# Fitting a nanobody to a Cro/CI family regulator

Covering a protein surface drives water off its hydrophobic side chains, which is favorable, but also off its polar groups, which then need new partners. This site posed both problems, with aromatic rings lying close to exposed backbone. The target was a Cro/CI family transcriptional regulator from Chromobacteriaceae, possibly just one domain of it.

Target sequence: MDDKDIIENLGGVKRVSTVCGISPSAVSQWKASNSIPRGWKMFFLAAFPAECGLPAAPDFRSGLTITPPTHAPTT

Starting nanobody: QVQLVETGGGLVQPGGSLRLSCAASGFGINGYLMGWARQVPGKGLEWVSYINRNGLITYQDSVKGRFTISRDNAKSTVYLQMNSLKPEDTAVYYCATVTYDENGQDSNFSWGQGTQVTVSS

Predicted complex (target, then binder):
Amino acid sequence: MDDKDIIENLGGVKRVSTVCGISPSAVSQWKASNSIPRGWKMFFLAAFPAECGLPAAPDFRSGLTITPPTHAPTT
Amino acid sequence: QVQLVETGGGLVQPGGSLRLSCAASGFGINGYLMGWARQVPGKGLEWVSYINRNGLITYQDSVKGRFTISRDNAKSTVYLQMNSLKPEDTAVYYCATVTYDENGQDSNFSWGQGTQVTVSS
Repeated sequence: MDDKDIIENLGGVKRVSTVCGISPSAVSQWKASNSIPRGWKMFFLAAFPAECGLPAAPDFRSGLTITPPTHAPTT
Repeated sequence: QVQLVETGGGLVQPGGSLRLSCAASGFGINGYLMGWARQVPGKGLEWVSYINRNGLITYQDSVKGRFTISRDNAKSTVYLQMNSLKPEDTAVYYCATVTYDENGQDSNFSWGQGTQVTVSS
């Protein structure tokens, strides 16, 4: 399921912006680029698995393990 | 760095109450989505409640009327007041946040180590 379809399943740009507490223009950019930022996508997968095309929330014991947030490790 | 530390878990009888606390550091909690998720062994992660930067609060249907989320920005702390507890509420409870830049593009999902809540007669 494409990320833009997830946004529509969640109720569209305006509703997603209200849930997230961010501007509608930011959500419109996610839809236009077909790319939900990873932090938000993890939230949607856990909170709204059906709208993401999943029968249930992900098992975080697999590749989506609870690990420290990625931040610039070098440079 | 984002750090979240949950406290307040424990053993309680059905019908009892607990108040979970989440001490946050490394970011301003009023600017982001904050919430509580729980995990029962052998099941997936389940959002319980969250509050966004604008104060919009959402509860999972199974906890509405029993649980209350709140936020104290001066203490950088998020609370979950859990009343009328049931055995089904037994889980590890995680405080969690979505942090992001001003454009919403660079986002992270972060959570703490969890606190055990056990509801048993």

All structures and binding effects described here were computed, not measured. Numbering is sequential along each chain rather than by an antibody scheme.

At the start, binder Leu33 and Val98 rested on target Trp40 and Phe43. Binder Asn52 hydrogen-bonded to the backbone of target Thr18 and Val19, and binder Ser107 to that of target Gly39 and Trp40. Each trial mutated the best binder so far, called the template.

## CDR3 around target Trp40 and Met42

For the p.Tyr100Asp/p.Gly104Tyr variant, predicted affinity held roughly steady. In CDR3, Asp100 traded tyrosine's packing on target Ile22 and Trp40 for a hydrogen bond to Trp40, while the new Tyr104 covered target Ile22 and Ala26. One ring may have compensated for the other. The template was unchanged.

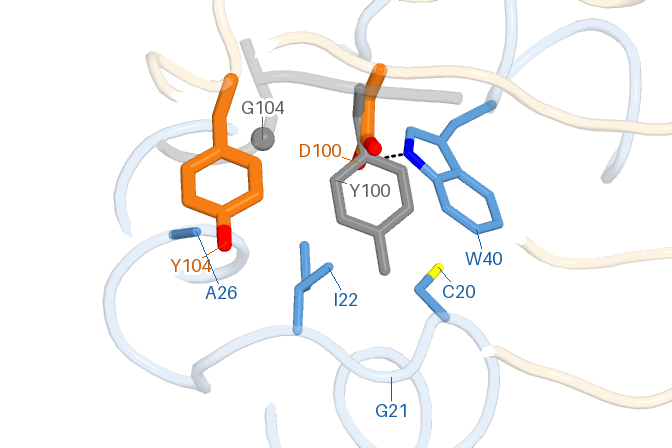
Mutations p.Tyr100Asp/p.Gly104Tyr near target Ile22, Ala26 and Trp40, with old side chains gray, new ones orange and target residues blue. Each close-up shows one of several predicted models, with close polar atoms joined by dashes; only those that persist from model to model count as bonds in the text.

Variant p.Gly104Asp/p.Gln105Arg/p.Phe109Leu showed essentially no change in computed affinity and was not kept. Binder Asp104 found no steady partner, and Arg105 hydrogen-bonded to the backbone of target Ser35. Leu109 retained target Met42 but gave up phenylalanine's contacts with Gly39 and Phe43, so gains and losses may have cancelled.

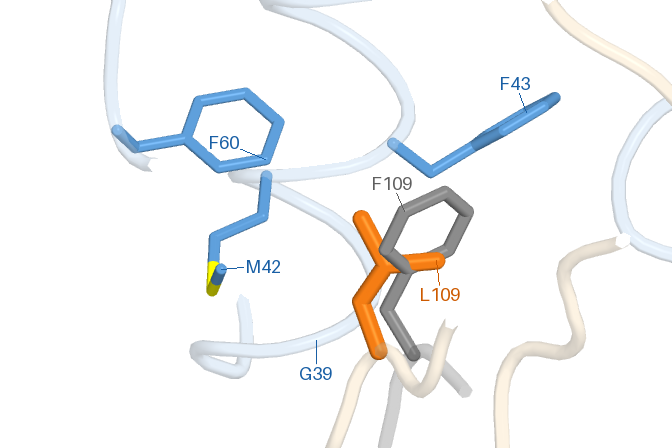
Mutation p.Phe109Leu beside target Gly39, Met42 and Phe43.

What p.Leu56Gln/p.Phe109Arg did to predicted binding was reduce it sharply. No reliable complex emerged. Binder Leu56 had lain on target Thr18, and Phe109 on target Gly39, Met42 and Phe43. Burying a charge on that hydrophobic surface would plausibly be costly, although the glutamine could share the blame.

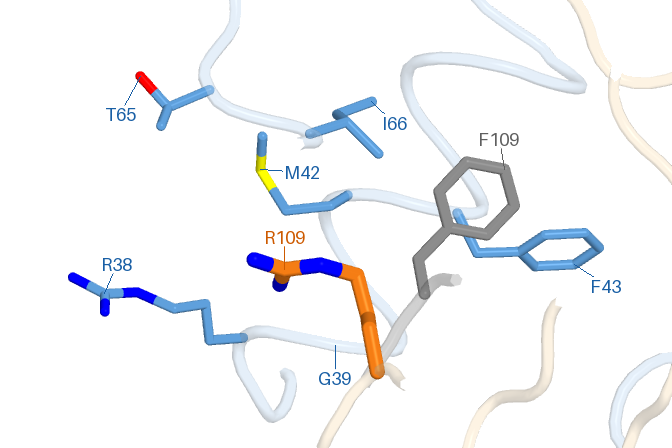
Mutation p.Phe109Arg near target Arg38, Met42 and Phe43.

## CDR2 and the flanks of the site

The modeled complex suggested that p.Leu56Phe/p.Gly104Asp/p.Ser110Leu left binding about the same. In CDR2, the larger Phe56 reached target Val19 as well as Thr18. Binder Asp104 again lacked a partner, and Leu110 only grazed target Leu64. The binder shifted, gaining some contacts and losing others, and the template stood.

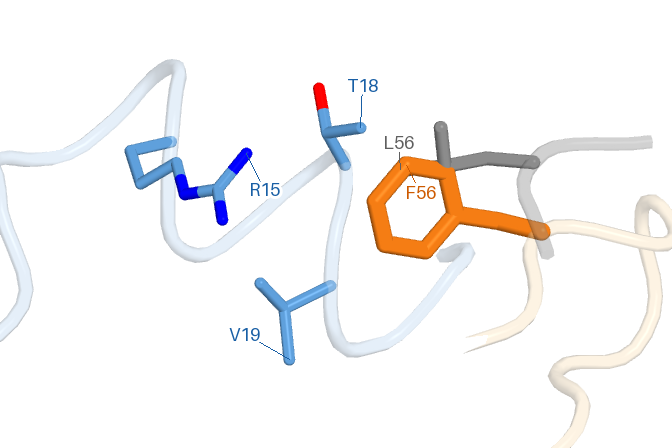
Mutation p.Leu56Phe beside target Arg15, Thr18 and Val19.

For p.Leu33Ala/p.Asn54Arg/p.Tyr100Gly, predicted affinity declined. In CDR1, Ala33 lost target Phe43 and scarcely reached Trp40, while binder Gly100 lost target Ile22 and Trp40. Binder Arg54 settled against target Gly21, but the pose moved and binder Ser107 lost its main-chain bond to target Gly39. Shortening two side chains probably left the aromatic patch poorly covered.

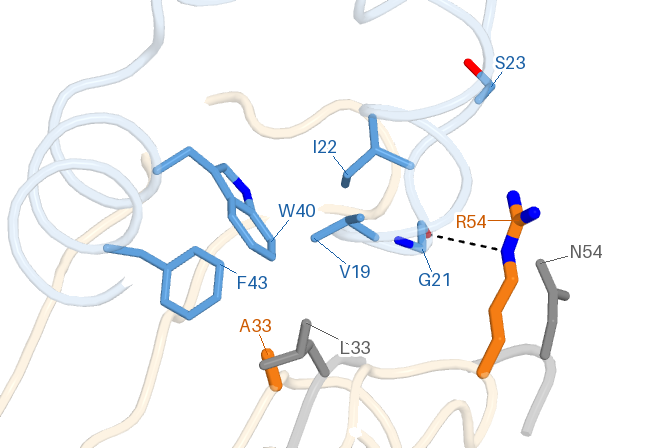
Mutations p.Leu33Ala/p.Asn54Arg near target Gly21, Trp40 and Phe43.

Variant p.Tyr50Ile/p.Asn103Met brought no appreciable change in predicted affinity and was set aside. Binder Ile50 kept target Phe43 but released Val19, and Met103 merely brushed target Ala26 and Gln29. A ring at position 50 appeared dispensable.

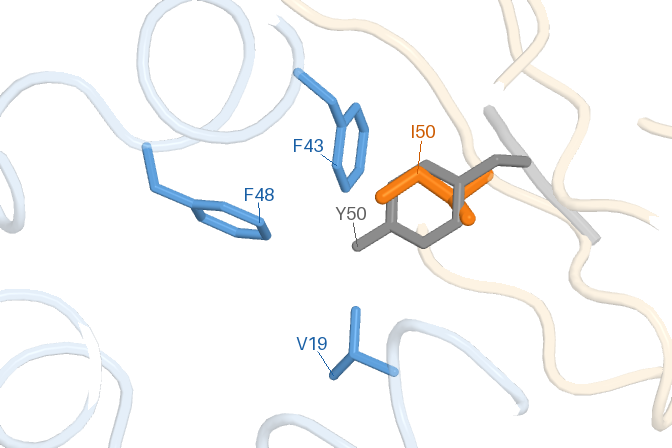
Mutation p.Tyr50Ile beside target Val19 and Phe43.

The effect of p.Thr58Asp/p.Phe109Leu on predicted binding was to improve it, and this variant became the template. The contacts did not explain why. Position 58 in CDR2 had no steady partner before or after, and binder Leu109 held only target Met42, giving up Gly39 and Phe43. Leucine had already appeared here without a gain, which hinted at the aspartate but did not isolate it.

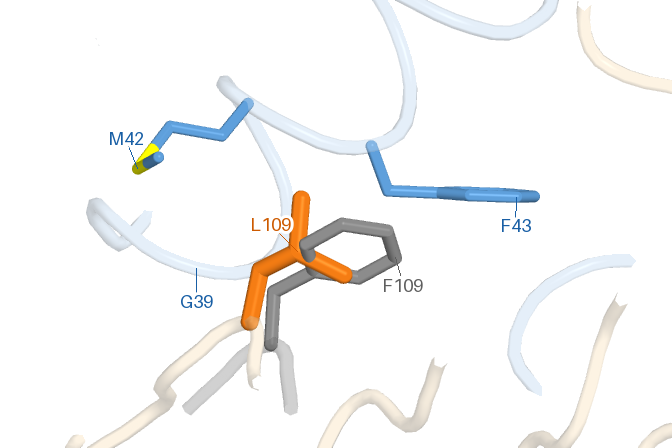
Mutation p.Phe109Leu with target Gly39, Met42 and Phe43.

## The aromatic patch and the neighboring backbone

Modeling suggested that p.Val98Ser/p.Ser107Leu greatly loosened binding, and it gave no trustworthy pose. Serine at 98 removed a nonpolar contact with target Trp40 and Phe43. Leucine at 107 added bulk, and no hydrogen-bonding group, where serine had engaged the backbone of target Gly39 and Trp40. Either could have been damaging.

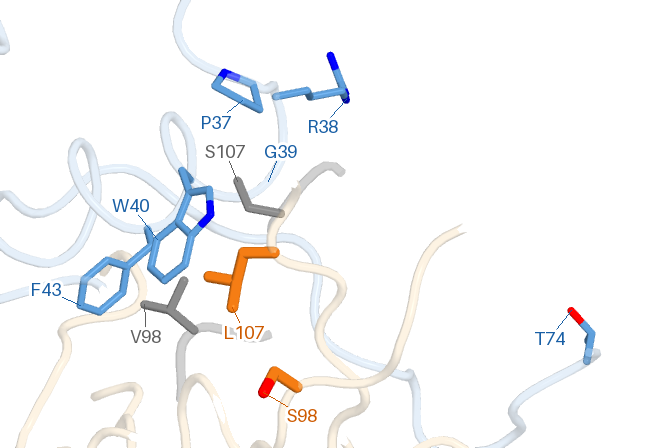
Mutations p.Val98Ser/p.Ser107Leu near target Gly39, Trp40 and Phe43.

For p.Asn52Asp/p.Tyr100Asp, computed affinity fell. Binder Asp100 left target Ile22 but packed against and hydrogen-bonded to Trp40. Binder Asp52 lost asparagine's bonds to the backbone of target Thr18 and Val19, and the pose shifted. An amide can donate hydrogen bonds to backbone carbonyls and a carboxylate cannot, which may explain the decline.

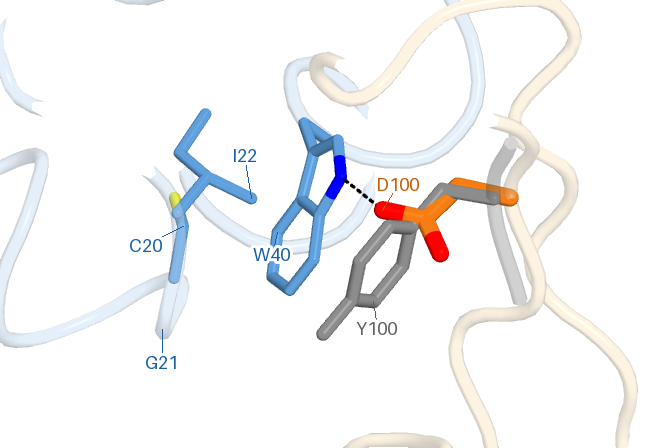
Mutation p.Tyr100Asp near target Ile22 and Trp40.

Variant p.Val98Tyr/p.Tyr100Val showed a large loss in predicted affinity, with no dependable placement on the target. Tyrosine may have been too bulky for the space binder Val98 filled against target Trp40 and Phe43. Valine at 100 also removed the ring that had covered target Ile22 and Trp40, so the cause remained uncertain.

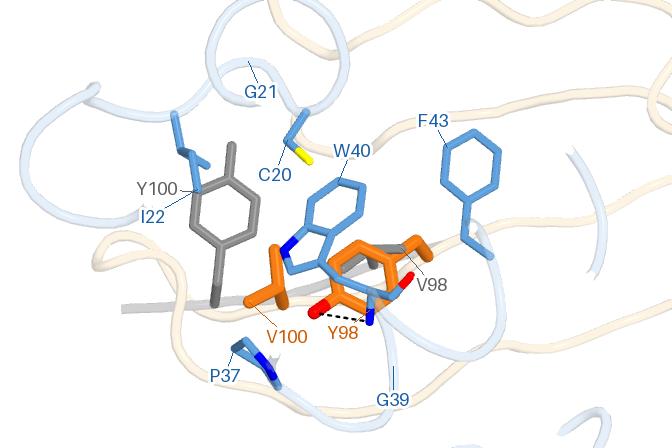
Mutations p.Val98Tyr/p.Tyr100Val near target Ile22, Trp40 and Phe43.

What p.Tyr50Trp/p.Asn52Leu did to predicted binding was weaken it severely, again leaving no credible complex. Leucine could not reproduce the side-chain bonds of binder Asn52 to the backbone of target Thr18 and Val19. Tryptophan may also have crowded target Val19 and Phe43, where tyrosine had fitted.

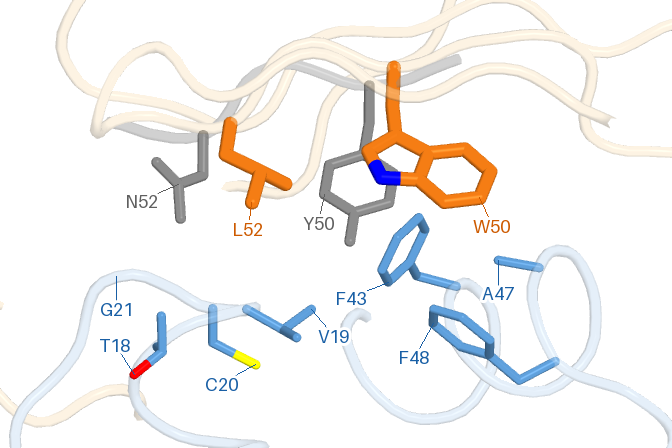
Mutations p.Tyr50Trp/p.Asn52Leu near target Thr18, Val19 and Phe43.

The model indicated that p.Thr99Asn/p.Ser107Glu/p.Asn108His loosened binding. Binder positions 99 and 108 still made little or no contact. Glu107 kept the main-chain bond to target Gly39 and bonded to Trp40, but lost serine's side-chain bonds to their backbone. The pose shifted, perhaps because glutamate was too long for this close approach.

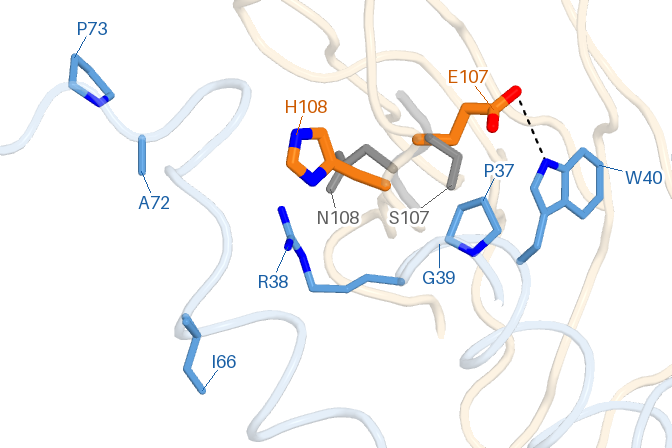
Mutations p.Ser107Glu/p.Asn108His beside target Arg38, Gly39 and Trp40.

For p.Tyr50His/p.Tyr100Ser/p.Ser107Asp, predicted affinity dropped. Binder His50 kept target Phe43 but lost Val19, and Ser100 left target Ile22 while hydrogen-bonding to Trp40. Binder Asp107 bonded to the backbone of target Arg38, Gly39 and Trp40, yet its own main-chain bond to Gly39 disappeared as the pose moved. New hydrogen bonds apparently did not offset the altered fit.

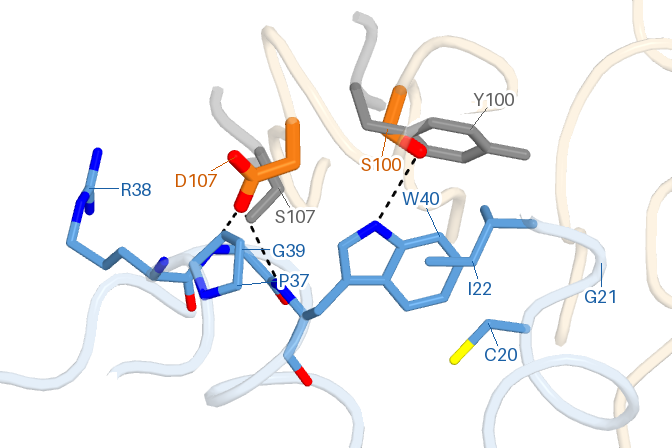
Mutations p.Tyr100Ser/p.Ser107Asp near target Arg38, Gly39 and Trp40.

## The CDR loops from target Arg15 to Phe43

Variant p.Tyr32Asn/p.Tyr50Leu/p.Leu56Tyr gained predicted affinity and became the template. Binder position 32 stayed out of contact, and Leu50 largely withdrew from target Val19 and Phe43. Binder Tyr56 extended leucine's packing from target Thr18 to Val19 and hydrogen-bonded to Arg15. Phenylalanine had reached the same two residues without a gain, so the hydroxyl may have mattered, though the accompanying mutations differed.

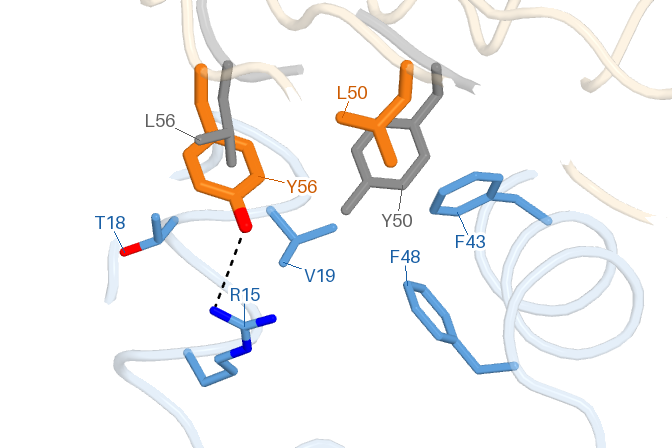
Mutations p.Tyr50Leu/p.Leu56Tyr near target Arg15, Thr18, Val19 and Phe43.

The effect of p.Leu33Gly/p.Tyr100Ile on predicted binding was a steep reduction. Binder Gly33 lost leucine's packing on target Trp40 and Phe43, and Ile100 made none of tyrosine's contacts. The binder shifted, and its Gly104 lost a backbone hydrogen bond to target Trp40. As with alanine, shrinking position 33 probably opened a gap over the rings.

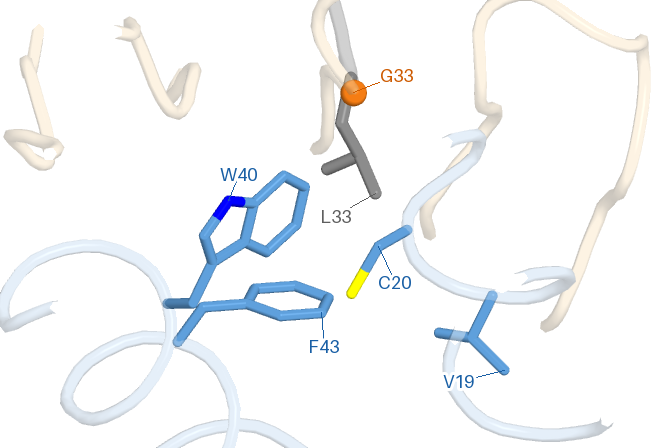
Mutation p.Leu33Gly near target Trp40 and Phe43.

The modeled complex suggested that p.Leu33Trp/p.Val98Asn/p.Leu109Phe loosened binding greatly. Binder Trp33 still covered target Trp40 and Phe43, adding Cys20 and a bond to the Val19 backbone. Binder Asn98 lost target Phe43, Phe109 traded target Met42 for Gly39 and Phe43, and framework Trp47 lost target Phe43 and Ala46. Extra bulk beside a newly polar residue may have disrupted the central packing.

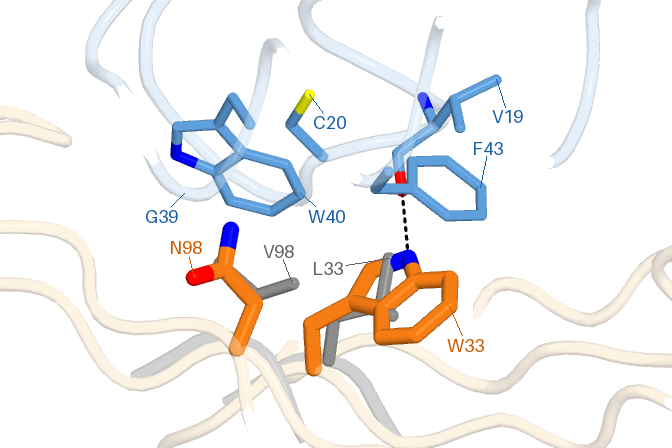
Mutations p.Leu33Trp/p.Val98Asn near target Val19, Trp40 and Phe43.

For p.Tyr100Ser/p.Asp101Ala/p.Asn108Ser, predicted affinity improved, and the variant became the template. Binder Ser100 replaced tyrosine's packing on target Ile22 and Trp40 with a hydrogen bond to Trp40. Ala101 just grazed target Ile22, and Ser108, like asparagine, hardly met target Gly39. Ser100 had earlier accompanied a loss, so its value may have depended on keeping binder Ser107, or the gain may have come from the other mutations.

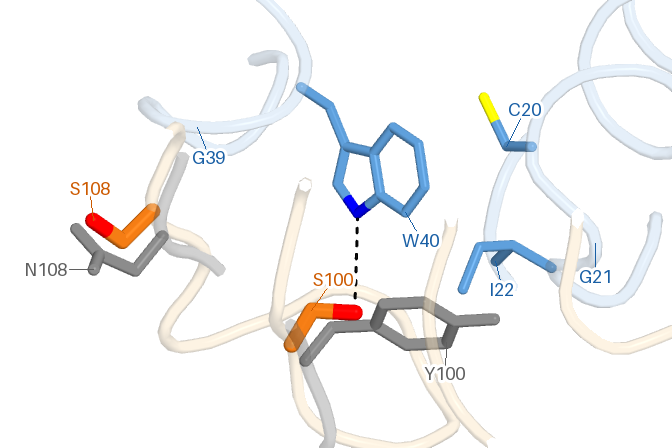
Mutations p.Tyr100Ser/p.Asn108Ser near target Ile22, Gly39 and Trp40.

## What the target asks of a binder

The best design combined p.Thr58Asp/p.Phe109Leu, p.Tyr32Asn/p.Tyr50Leu/p.Leu56Tyr and p.Tyr100Ser/p.Asp101Ala/p.Asn108Ser. It had a confidently modeled interface and far better predicted binding than the start.

Final nanobody: QVQLVETGGGLVQPGGSLRLSCAASGFGINGNLMGWARQVPGKGLEWVSLINRNGYIDYQDSVKGRFTISRDNAKSTVYLQMNSLKPEDTAVYYCATVTSAENGQDSSLSWGQGTQVTVSS

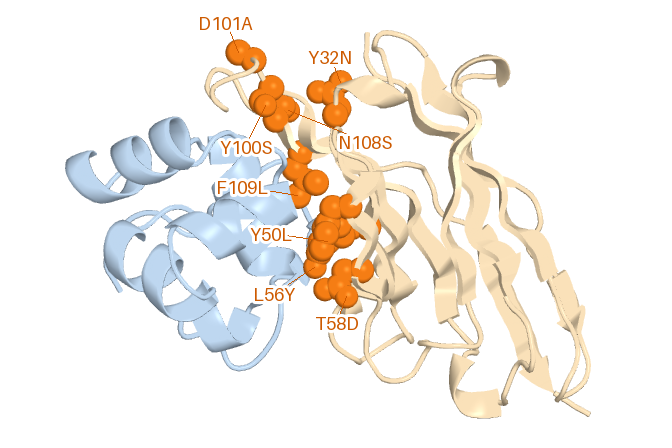
The final complex, with the target pale blue, the binder pale orange and side chains that differ from the start as orange spheres.

The predictions favored medium-sized aliphatic side chains, binder Leu33 and Val98, over target Trp40 and Phe43. Framework Trp47 also covered target Phe43, and binder Leu109 sufficed against target Met42. For the exposed target backbone, they favored short, neutral hydrogen-bonding residues: binder Asn52 at Thr18 and Val19, and binder Ser107 at Gly39 and Trp40.

At the edges, they favored polar partners. Binder Tyr56 hydrogen-bonded to target Arg15, with which binder Asp58 formed a salt bridge in the final model, and binder Ser100 bonded to target Trp40. Binder position 50 tolerated aliphatic replacements for its ring.

Although no mutation was tested alone, the predictions argued against shrinking or enlarging binder residues 33 and 98, making 98 polar, placing arginine at 109, or putting acidic or hydrophobic side chains at 52 and 107.